Side-chain requirements for a nanobody against bacterial ribosomal protein bL21

The surface covered by the nanobody lay across several strands and an adjoining loop of bL21, a protein of the bacterial large ribosomal subunit. It combined exposed hydrophobic side chains with acidic and basic ones. All structures were computed, as was every judgement of a change in binding, and nothing was measured.

Target sequence: MAYAIFEDSGTQFKVEPGDVLEVDLRPVAEGTDTITFDKVLLISGDAGVKIGQPLVSGATVTAKLLGQIKDDKIFVERFTRRKGFHRRVGHRQKYLAIKIEAING

Starting nanobody sequence: DVQLVESGGGVVQPGGSLRLSCVASGYSSSFYFEGWYRQAPGKEREKVAHIYIEDYTSYADSAKGRFTISRDESKNTVYLQMNSLRPEDTAAYYCRAYRSREERHYWGQGTLVTVSS

Predicted complex (target, then binder):
Amino acid sequence: MAYAIFEDSGTQFKVEPGDVLEVDLRPVAEGTDTITFDKVLLISGDAGVKIGQPLVSGATVTAKLLGQIKDDKIFVERFTRRKGFHRRVGHRQKYLAIKIEAING
Amino acid sequence: DVQLVESGGGVVQPGGSLRLSCVASGYSSSFYFEGWYRQAPGKEREKVAHIYIEDYTSYADSAKGRFTISRDESKNTVYLQMNSLRPEDTAAYYCRAYRSREERHYWGQGTLVTVSS
């Protein structure tokens, strides 16, 4: 079964086609439906393993953009009025949700 | 206003199963994603599972292969089927929902799951 390891925003991800995961939010052009990652560290497939030095040359991982999740619009009002800002662990999460489509390279 | 109400928590032995439910009350409209989070004593709240549009699902490593998130839009309900439960799964479980048009996150008050022999 094919898989890849890529790096994005300081985090490494081990993925196979069909995996759904969350990566850091980034600017995307309106109408974008595909995200491409080019910091591929390793590819494992039927022909064996390619290990990057540090990157596998010419390799990419492509993914379908499922959507953008942004911070809660009213979180500032809630935090300032409720005191104990840090009690809301997990609040203020923003990311891109993606589905891995292909490992190229 | 939207309220999320969890149910289905309880005490089970290791290896057991529980099905959590989260009913959204108030105005019925589509959420961009829904999910389950948990917080064990002394730990930070962590993702367990998300379900996105078109029912694409994502799981924390600790949940893969044992937990299944699903939803029934006709009942405004999202489920977490938890199988092969372990003591490490003991936590308060929280339902989360996000509506992208409003950029609003909603949380339930939680349901307690205790796994002990």
């Amino acid at each position: 079964m094919a898989y890849a390891i890529f790096e994005d925003s300081g985090t490494q991800f081990k993925v196979e086609p069909g995996d759904v995961l969350e990566v850091d939010l980034r600017p995307v052009a309106e109408g974008t439906d595909t995200i491409t990652f080019d910091k591929v560290l390793l590819i494992s497939g039927d022909a064996g393993v390619k290990i990057g030095q540090p990157l596998v040359s010419g390799a990419t991982v492509t993914a379908k953009l499922l959507g953008q999740i942004k911070d809660d619009k009213i979180f500032v009002e809630r935090f300032t009025r409720r005191k104990g800002f840090h009690r809301r662990v997990g609040h203020r999460q923003k990311y891109l949700a993606i589905k891995i489509e292909a490992i190229n390279g | 206003d939207v309220q999320l109400v969890e149910s289905g928590g309880g005490v089970v032995q290791p290896g057991g199963s529980l099905r959590l439910s989260c009913v959204a009350s108030g105005y019925s409209s589509s959420f961009y994603f829904e999910g389950w989070y948990r917080q064990a004593p002394g730990k930070e709240r962590e993702k367990v599972a998300h379900i996105y549009i078109e029912d694409y699902t994502s799981y924390a490593d600790s949940a893969k292969g044992r937990f299944t998130i699903s939803r029934d839009e006709s009942k405004n309900t999202v489920y977490l089927q938890m199988n092969s439960l372990r003591p490490e799964d003991t936590a308060a479980y929280y339902c989360r929902a996000y509506r992208s048009r409003e950029e609003r996150h909603y949380w339930g008050q939680g349901t307690l799951v205790t796994v002990s022999s």

Residues were numbered sequentially along each chain, without an antibody numbering scheme. In the starting model, the binder's second complementarity-determining region (CDR2) covered target Val20, Glu22, Leu66 and Tyr95, CDR1 rested on target Ile69, and CDR3 followed the target from Ile69 to Ile74. Each variant was made from, and compared with, the best design so far, termed the parent.

The first variant changed phenylalanine 33 to glycine in CDR1, and glutamate 103 to glycine and arginine 104 to threonine in CDR3. Phe33 had packed against target Ile69 and Tyr95, Glu103 had formed a salt bridge with target Lys70, and Arg104 had rested on target Ile74. Predicted binding was greatly weakened relative to the parent. No reliable pose emerged, perhaps because the glycines removed contacts and loosened both loops.

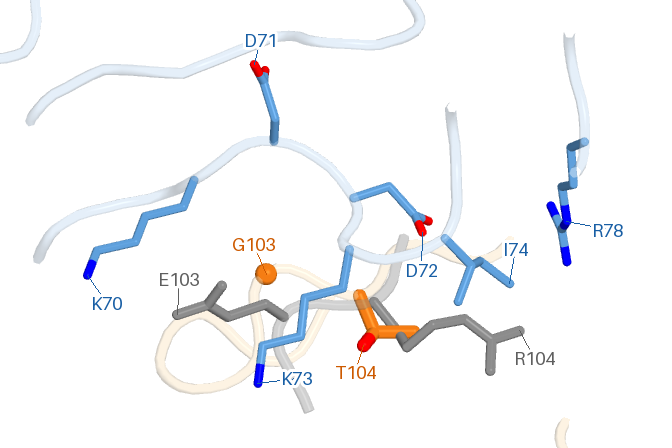
Glutamate 103 to glycine and arginine 104 to threonine are overlaid on the parent's pose, with old side chains gray, new ones orange and target residues, including Lys70, Lys73 and Ile74, blue. Throughout, dashed lines are the polar contacts of just the one model drawn; the text counts only contacts that most of the models share.

Within CDR2, glutamate 54 to histidine was combined with threonine 57 to tyrosine and serine 58 to tryptophan. Glu54 had paired with target Lys64, Thr57 had grazed target Val20, and Ser58 had hydrogen-bonded to the target's Val20 backbone and Glu22. The variant's predicted affinity decreased sharply. It could not be placed with confidence, possibly reflecting the lost charge pair or aromatic crowding.

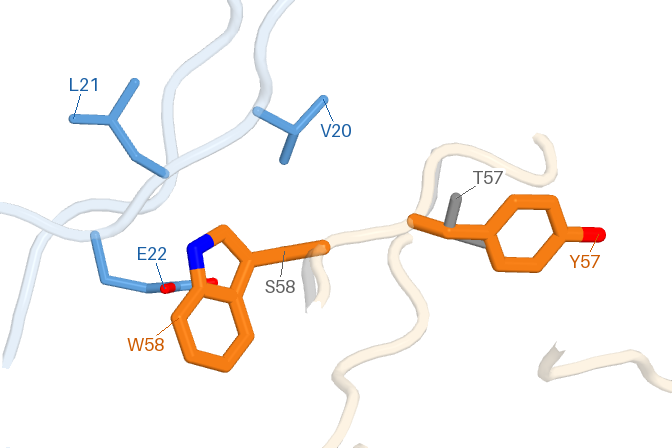
Serine 58 to tryptophan and threonine 57 to tyrosine are overlaid on the parent's pose beside target Val20, Leu21 and Glu22.

Another variant changed phenylalanine 33 to tyrosine, tyrosine 52 to arginine and glutamate 103 to leucine. Tyr52, in CDR2, had packed among target Val20, Leu66 and Ala97 while hydrogen-bonding to target Glu22 and Tyr95; Phe33 and Glu103 had met target Ile69 and Lys70, respectively. Introducing these substitutions greatly decreased computed affinity. The pose was uncertain, and flexible, charged arginine may have been a poor replacement for a ring on hydrophobic ground.

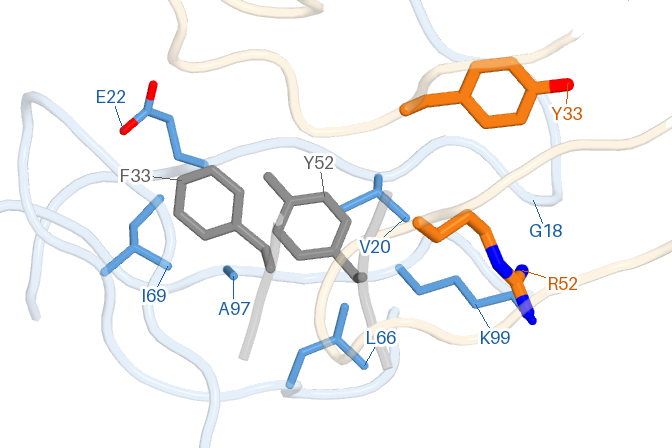
Tyrosine 52 to arginine and phenylalanine 33 to tyrosine appear with target Glu22, Leu66 and Ile69.

Tyrosine 52 to proline was tried with threonine 57 to aspartate and arginine 96 to valine. Tyr52 and, marginally, Thr57 had touched target Val20, while Arg96 in CDR3 had hydrogen-bonded to target Gln93. Binding was predicted to be far weaker than the parent's. No dependable complex resulted; proline could supply neither the aromatic ring nor its hydroxyl, and may have distorted CDR2.

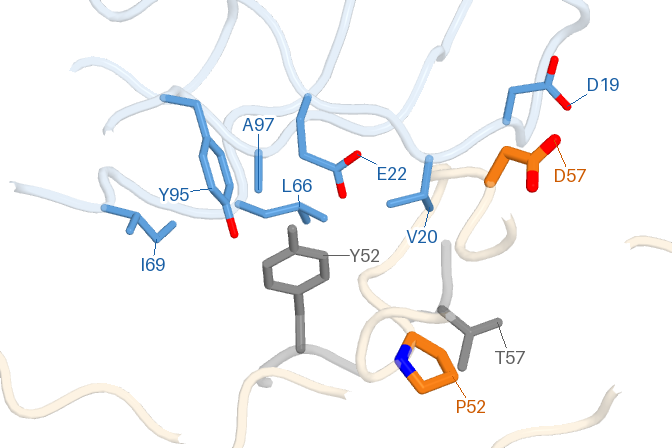
Tyrosine 52 to proline and threonine 57 to aspartate are overlaid on the parent's pose near target Val20, Glu22 and Tyr95.

Tyrosine 52 to histidine was paired with isoleucine 53 to threonine. Tyr52 had lain against target Leu66, which Ile53 only brushed. This variant's modelled affinity fell steeply. Its placement was unresolved, plausibly because the shorter histidine could not reproduce tyrosine's hydrogen bonds.

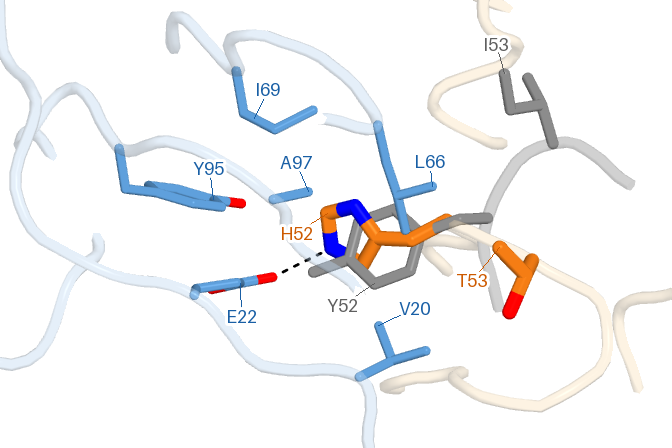
Tyrosine 52 to histidine and isoleucine 53 to threonine appear with target Glu22, Leu66 and Tyr95.

Next came tyrosine 52 to methionine, serine 58 to aspartate and arginine 96 to serine. Tyr52 and Ser58 had both hydrogen-bonded to target Glu22, and Arg96 to target Gln93. Introducing the set markedly lowered predicted affinity. No convincing pose was found, perhaps because target Glu22 would have lost its donors and gained an acidic neighbour.

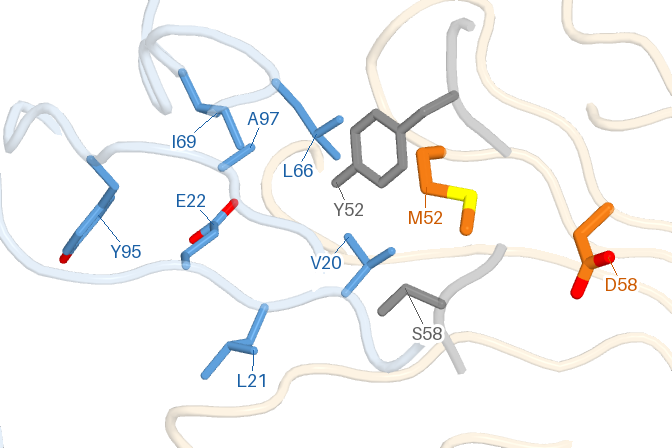
Tyrosine 52 to methionine and serine 58 to aspartate appear with target Val20, Glu22 and Tyr95.

Phenylalanine 33 to tryptophan, arginine 96 to threonine and arginine 104 to tyrosine replaced residues that had contacted target Ile69, Gln93 and Ile74, respectively. Computed binding was much weakened relative to the parent. Without a trustworthy pose, the contacts could not explain the loss.

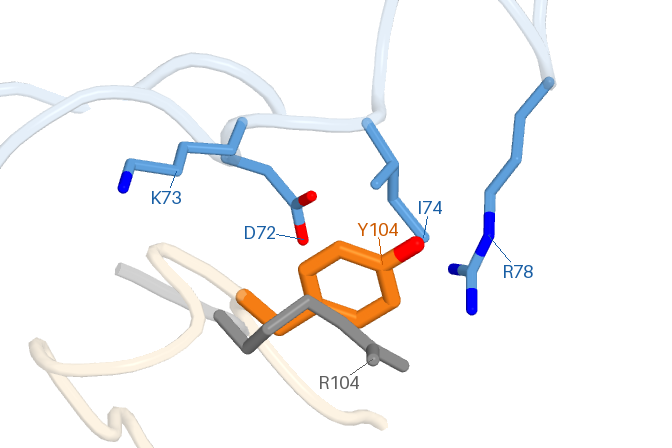
Arginine 104 to tyrosine is overlaid on the parent's pose near target Lys73, Ile74 and Arg78.

Serine 28 to threonine was combined with phenylalanine 33 to methionine and histidine 105 to serine. Ser28 in CDR1 had made no persistent contact, Phe33 had covered target Ile69 and Tyr95, and His105 in CDR3 had engaged the target's Lys70 backbone and Asp72. The variant's predicted affinity increased, and it became the parent. Thr28 remained free and Met33 grazed target Tyr95, while target Asp71 gained hydrogen bonds from binder Ser105, a salt bridge from binder Arg96 and packing from binder Tyr98. The smaller serine may have let CDR3 gather around this aspartate, outweighing lost salt bridges to target Lys64 and Lys70, although no substitution was tested alone.

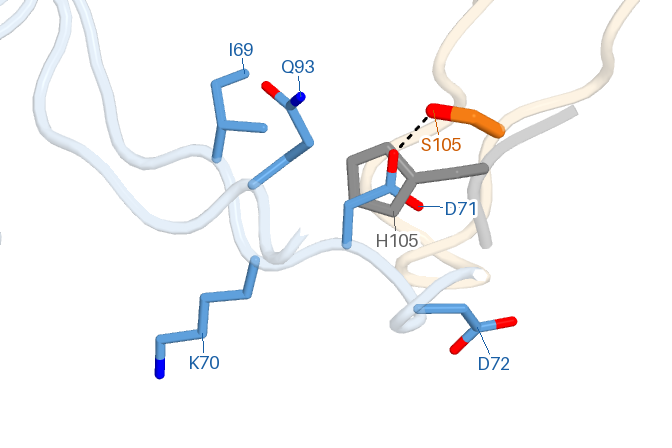
Histidine 105 to serine appears with target Lys70, Asp71 and Asp72.

Tyrosine 32 to asparagine, in CDR1, was paired with threonine 57 to isoleucine. Tyr32 had packed against target Ile69 and hydrogen-bonded to the backbone of target Leu66 and Gly67, whereas Thr57 had skimmed target Val20. Introducing the pair increased computed affinity, and both were carried forward. Asn32 made no lasting contact and Ile57 still only skimmed the valine, but binder Glu54 regained its salt bridge with target Lys64. The benefit may therefore have been indirect.

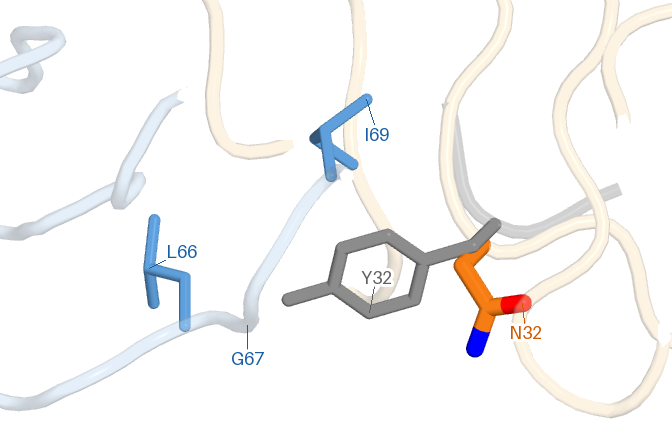
Tyrosine 32 to asparagine appears with target Leu66, Gly67 and Ile69.

Tyrosine 52 to arginine was then tried with tyrosine 98 to histidine and arginine 104 to serine. Tyr52 had retained its bonds to target Glu22 and Tyr95. In CDR3, Tyr98 had lain along target Ile69, Lys70 and Asp71, bonding to the lysine's backbone, and Arg104 had brushed that aspartate. Predicted binding was severely weakened relative to the parent. The pose was indeterminate, consistent with losing an aromatic anchor from each loop.

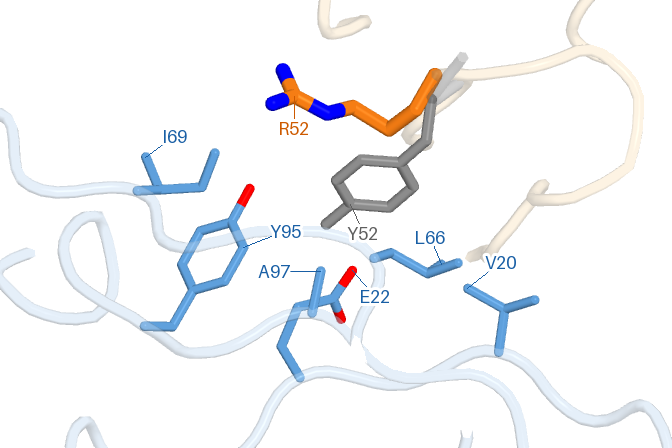
Tyrosine 52 to arginine is overlaid on the parent's pose among target Glu22, Leu66 and Tyr95.

A further variant changed serine 29 to glycine, methionine 33 to isoleucine and serine 100 to threonine. Ser29 in CDR1 had lacked stable contacts, Met33 had lightly touched target Ile69 and Tyr95, and Ser100 in CDR3 had grazed target Gln68. The variant's expected affinity decreased. Ile33 packed against target Ile69 and the other sites changed little, but target Tyr95 lost its packing with binder His50 and its hydrogen bond with binder Tyr52. Branching at position 33 or added flexibility at 29 may have disturbed that network.

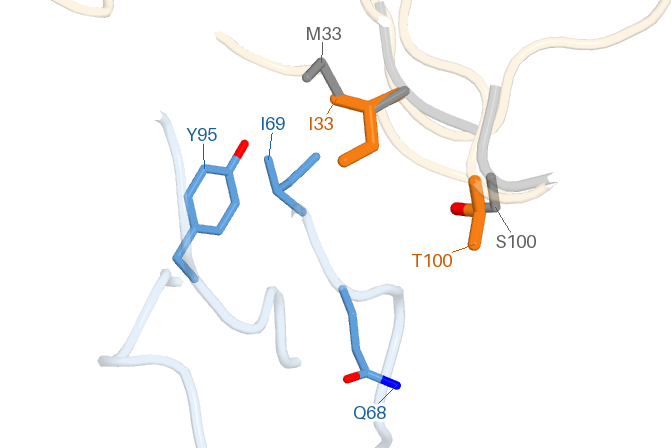
Methionine 33 to isoleucine and serine 100 to threonine appear with target Gln68, Ile69 and Tyr95.

Isoleucine 57 to tryptophan accompanied tyrosine 98 to arginine and arginine 104 to phenylalanine. Ile57 and Arg104 had scarcely reached target Val20 and Asp71, respectively, whereas Tyr98 had packed from target Ile69 to Asp71. Introducing these substitutions sharply reduced predicted affinity. No reliable pose remained, and removal of the well-connected tyrosine seemed the likeliest cause.

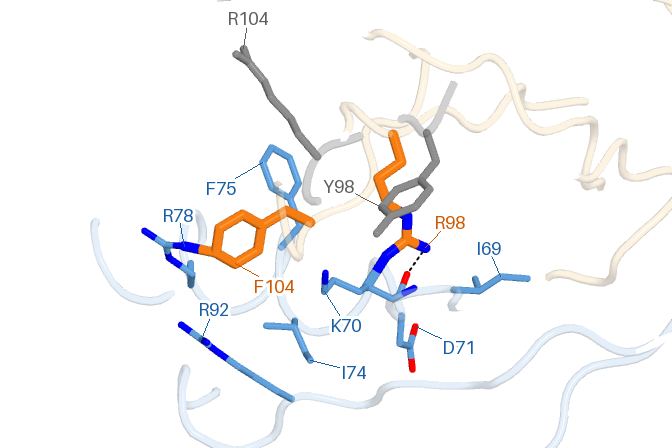
Tyrosine 98 to arginine and arginine 104 to phenylalanine appear with target Ile69, Asp71 and Phe75.

Tyrosine 52 to tryptophan, serine 58 to lysine and tyrosine 98 to arginine were made together. Tyr52 and Ser58 had hydrogen-bonded to target Glu22, and Tyr98 to the target's Lys70 backbone. Modelled binding was far weaker than the parent's. The complex was poorly defined, suggesting that positive charges near target carboxylates could not replace closely fitted side chains.

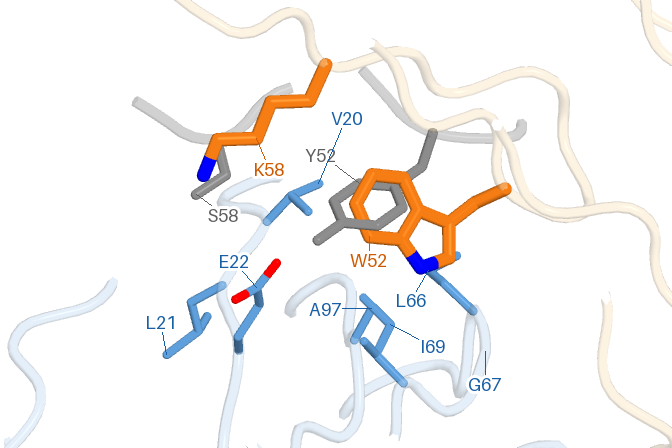
Tyrosine 52 to tryptophan and serine 58 to lysine appear with target Val20, Glu22 and Leu66.

Serine 58 to lysine was also paired with tyrosine 98 to asparagine, replacing residues that had rested on target Val20 and Ile69, respectively. This variant's computed affinity decreased greatly. It found no dependable pose despite retaining Tyr52, implying that at least one of these other binder positions also mattered.

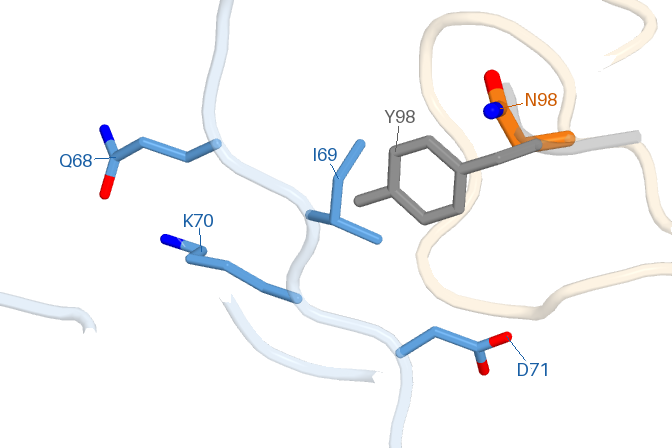
Tyrosine 98 to asparagine is overlaid on the parent's pose beside target Ile69, Lys70 and Asp71.

Isoleucine 57 to valine was combined with serine 100 to tyrosine and serine 105 to glutamate. Ile57 and Ser100 had brushed target Val20 and Gln68, respectively, and Ser105 had hydrogen-bonded to target Asp71. Introducing the combination greatly lowered predicted affinity. Val57 remained peripheral and Tyr100 packed and hydrogen-bonded with target Gln68, but Glu105 lay near target Asp72, and binder Tyr98 lost its packing against target Asp71. Repulsion from the acidic loop probably outweighed the new contact.

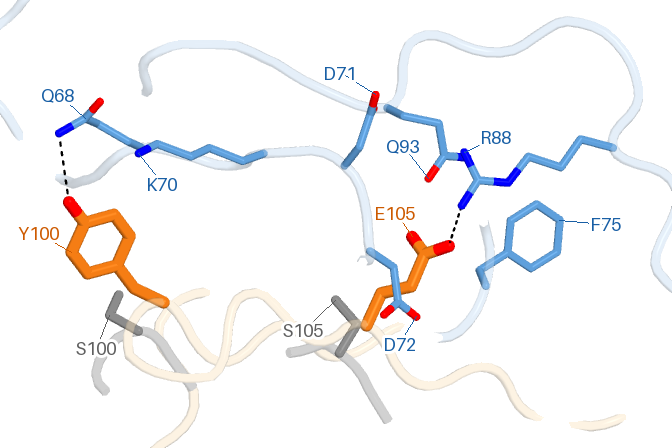
Serine 105 to glutamate and serine 100 to tyrosine appear with target Gln68, Asp71 and Asp72.

Isoleucine 57 to threonine was tried with serine 58 to isoleucine and serine 100 to alanine. Ser58 had hydrogen-bonded to the target's Val20 backbone and Glu22, while Ile57 and Ser100 had only grazed target Val20 and Gln68. Predicted binding improved relative to the parent, and the substitutions were kept. Thr57 and Ala100 made little or no contact, but Ile58 packed along target Val20, Leu21 and Glu22. The pose shifted, bringing binder Met33, Tyr37 and Ile53 against target Ile69, His91 and Leu66, respectively, while binder His50 and Tyr52 gave up some packing. Broader nonpolar contact may have more than repaid serine's lost hydrogen bonds, although the substitutions were not separated.

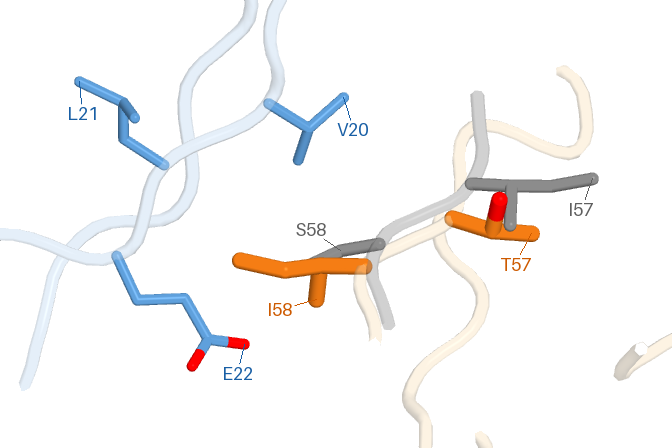
Serine 58 to isoleucine and isoleucine 57 to threonine appear with target Val20, Leu21 and Glu22.

This variant was the best overall, with a confidently modelled interface and far better predicted binding than the starting nanobody. It differed from the start by Thr28, Asn32, Met33, Ile58, Ala100 and Ser105, position 57 having reverted to threonine.

Final nanobody sequence: DVQLVESGGGVVQPGGSLRLSCVASGYTSSFNMEGWYRQAPGKEREKVAHIYIEDYTIYADSAKGRFTISRDESKNTVYLQMNSLRPEDTAAYYCRAYRAREERSYWGQGTLVTVSS

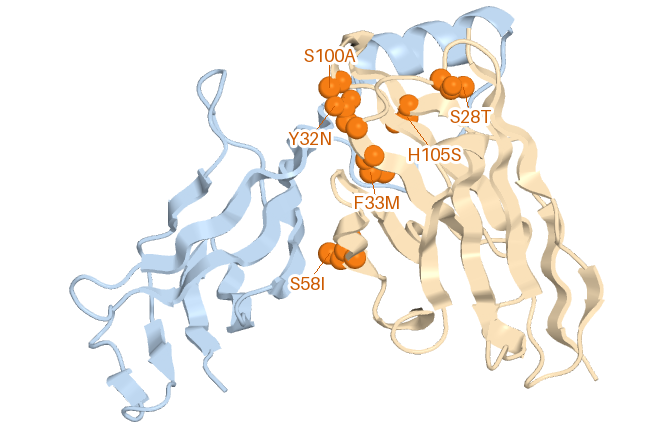
The whole final complex is shown with the target pale blue, the binder pale orange and side chains differing from the start as orange spheres.

Because substitutions always came in groups, preferences at single positions remained inferences. The predictions favored a binder anchored by tyrosines that both packed and hydrogen-bonded: Tyr52 among target Glu22, Leu66, Tyr95 and Ala97, and Tyr98 along target Ile69 to Asp71. Around these, they favored isoleucine at binder position 58 and tyrosine at 56 over target Val20, with flexible methionine at 33 against target Ile69. Binder Lys47, Glu54 and Arg96 supplied charges complementary to target Glu22, Lys64 and Asp71, respectively, and a small, neutral hydrogen-bonding residue at 105 suited the acidic loop.

The predictions disfavored every variant that replaced binder Tyr52, Arg96, Tyr98, Glu103 or Arg104. They also argued against charged residues or tryptophan at 58, against glycine, isoleucine, tyrosine or tryptophan at 33, and against a negative charge at 105 beside target Asp71 and Asp72.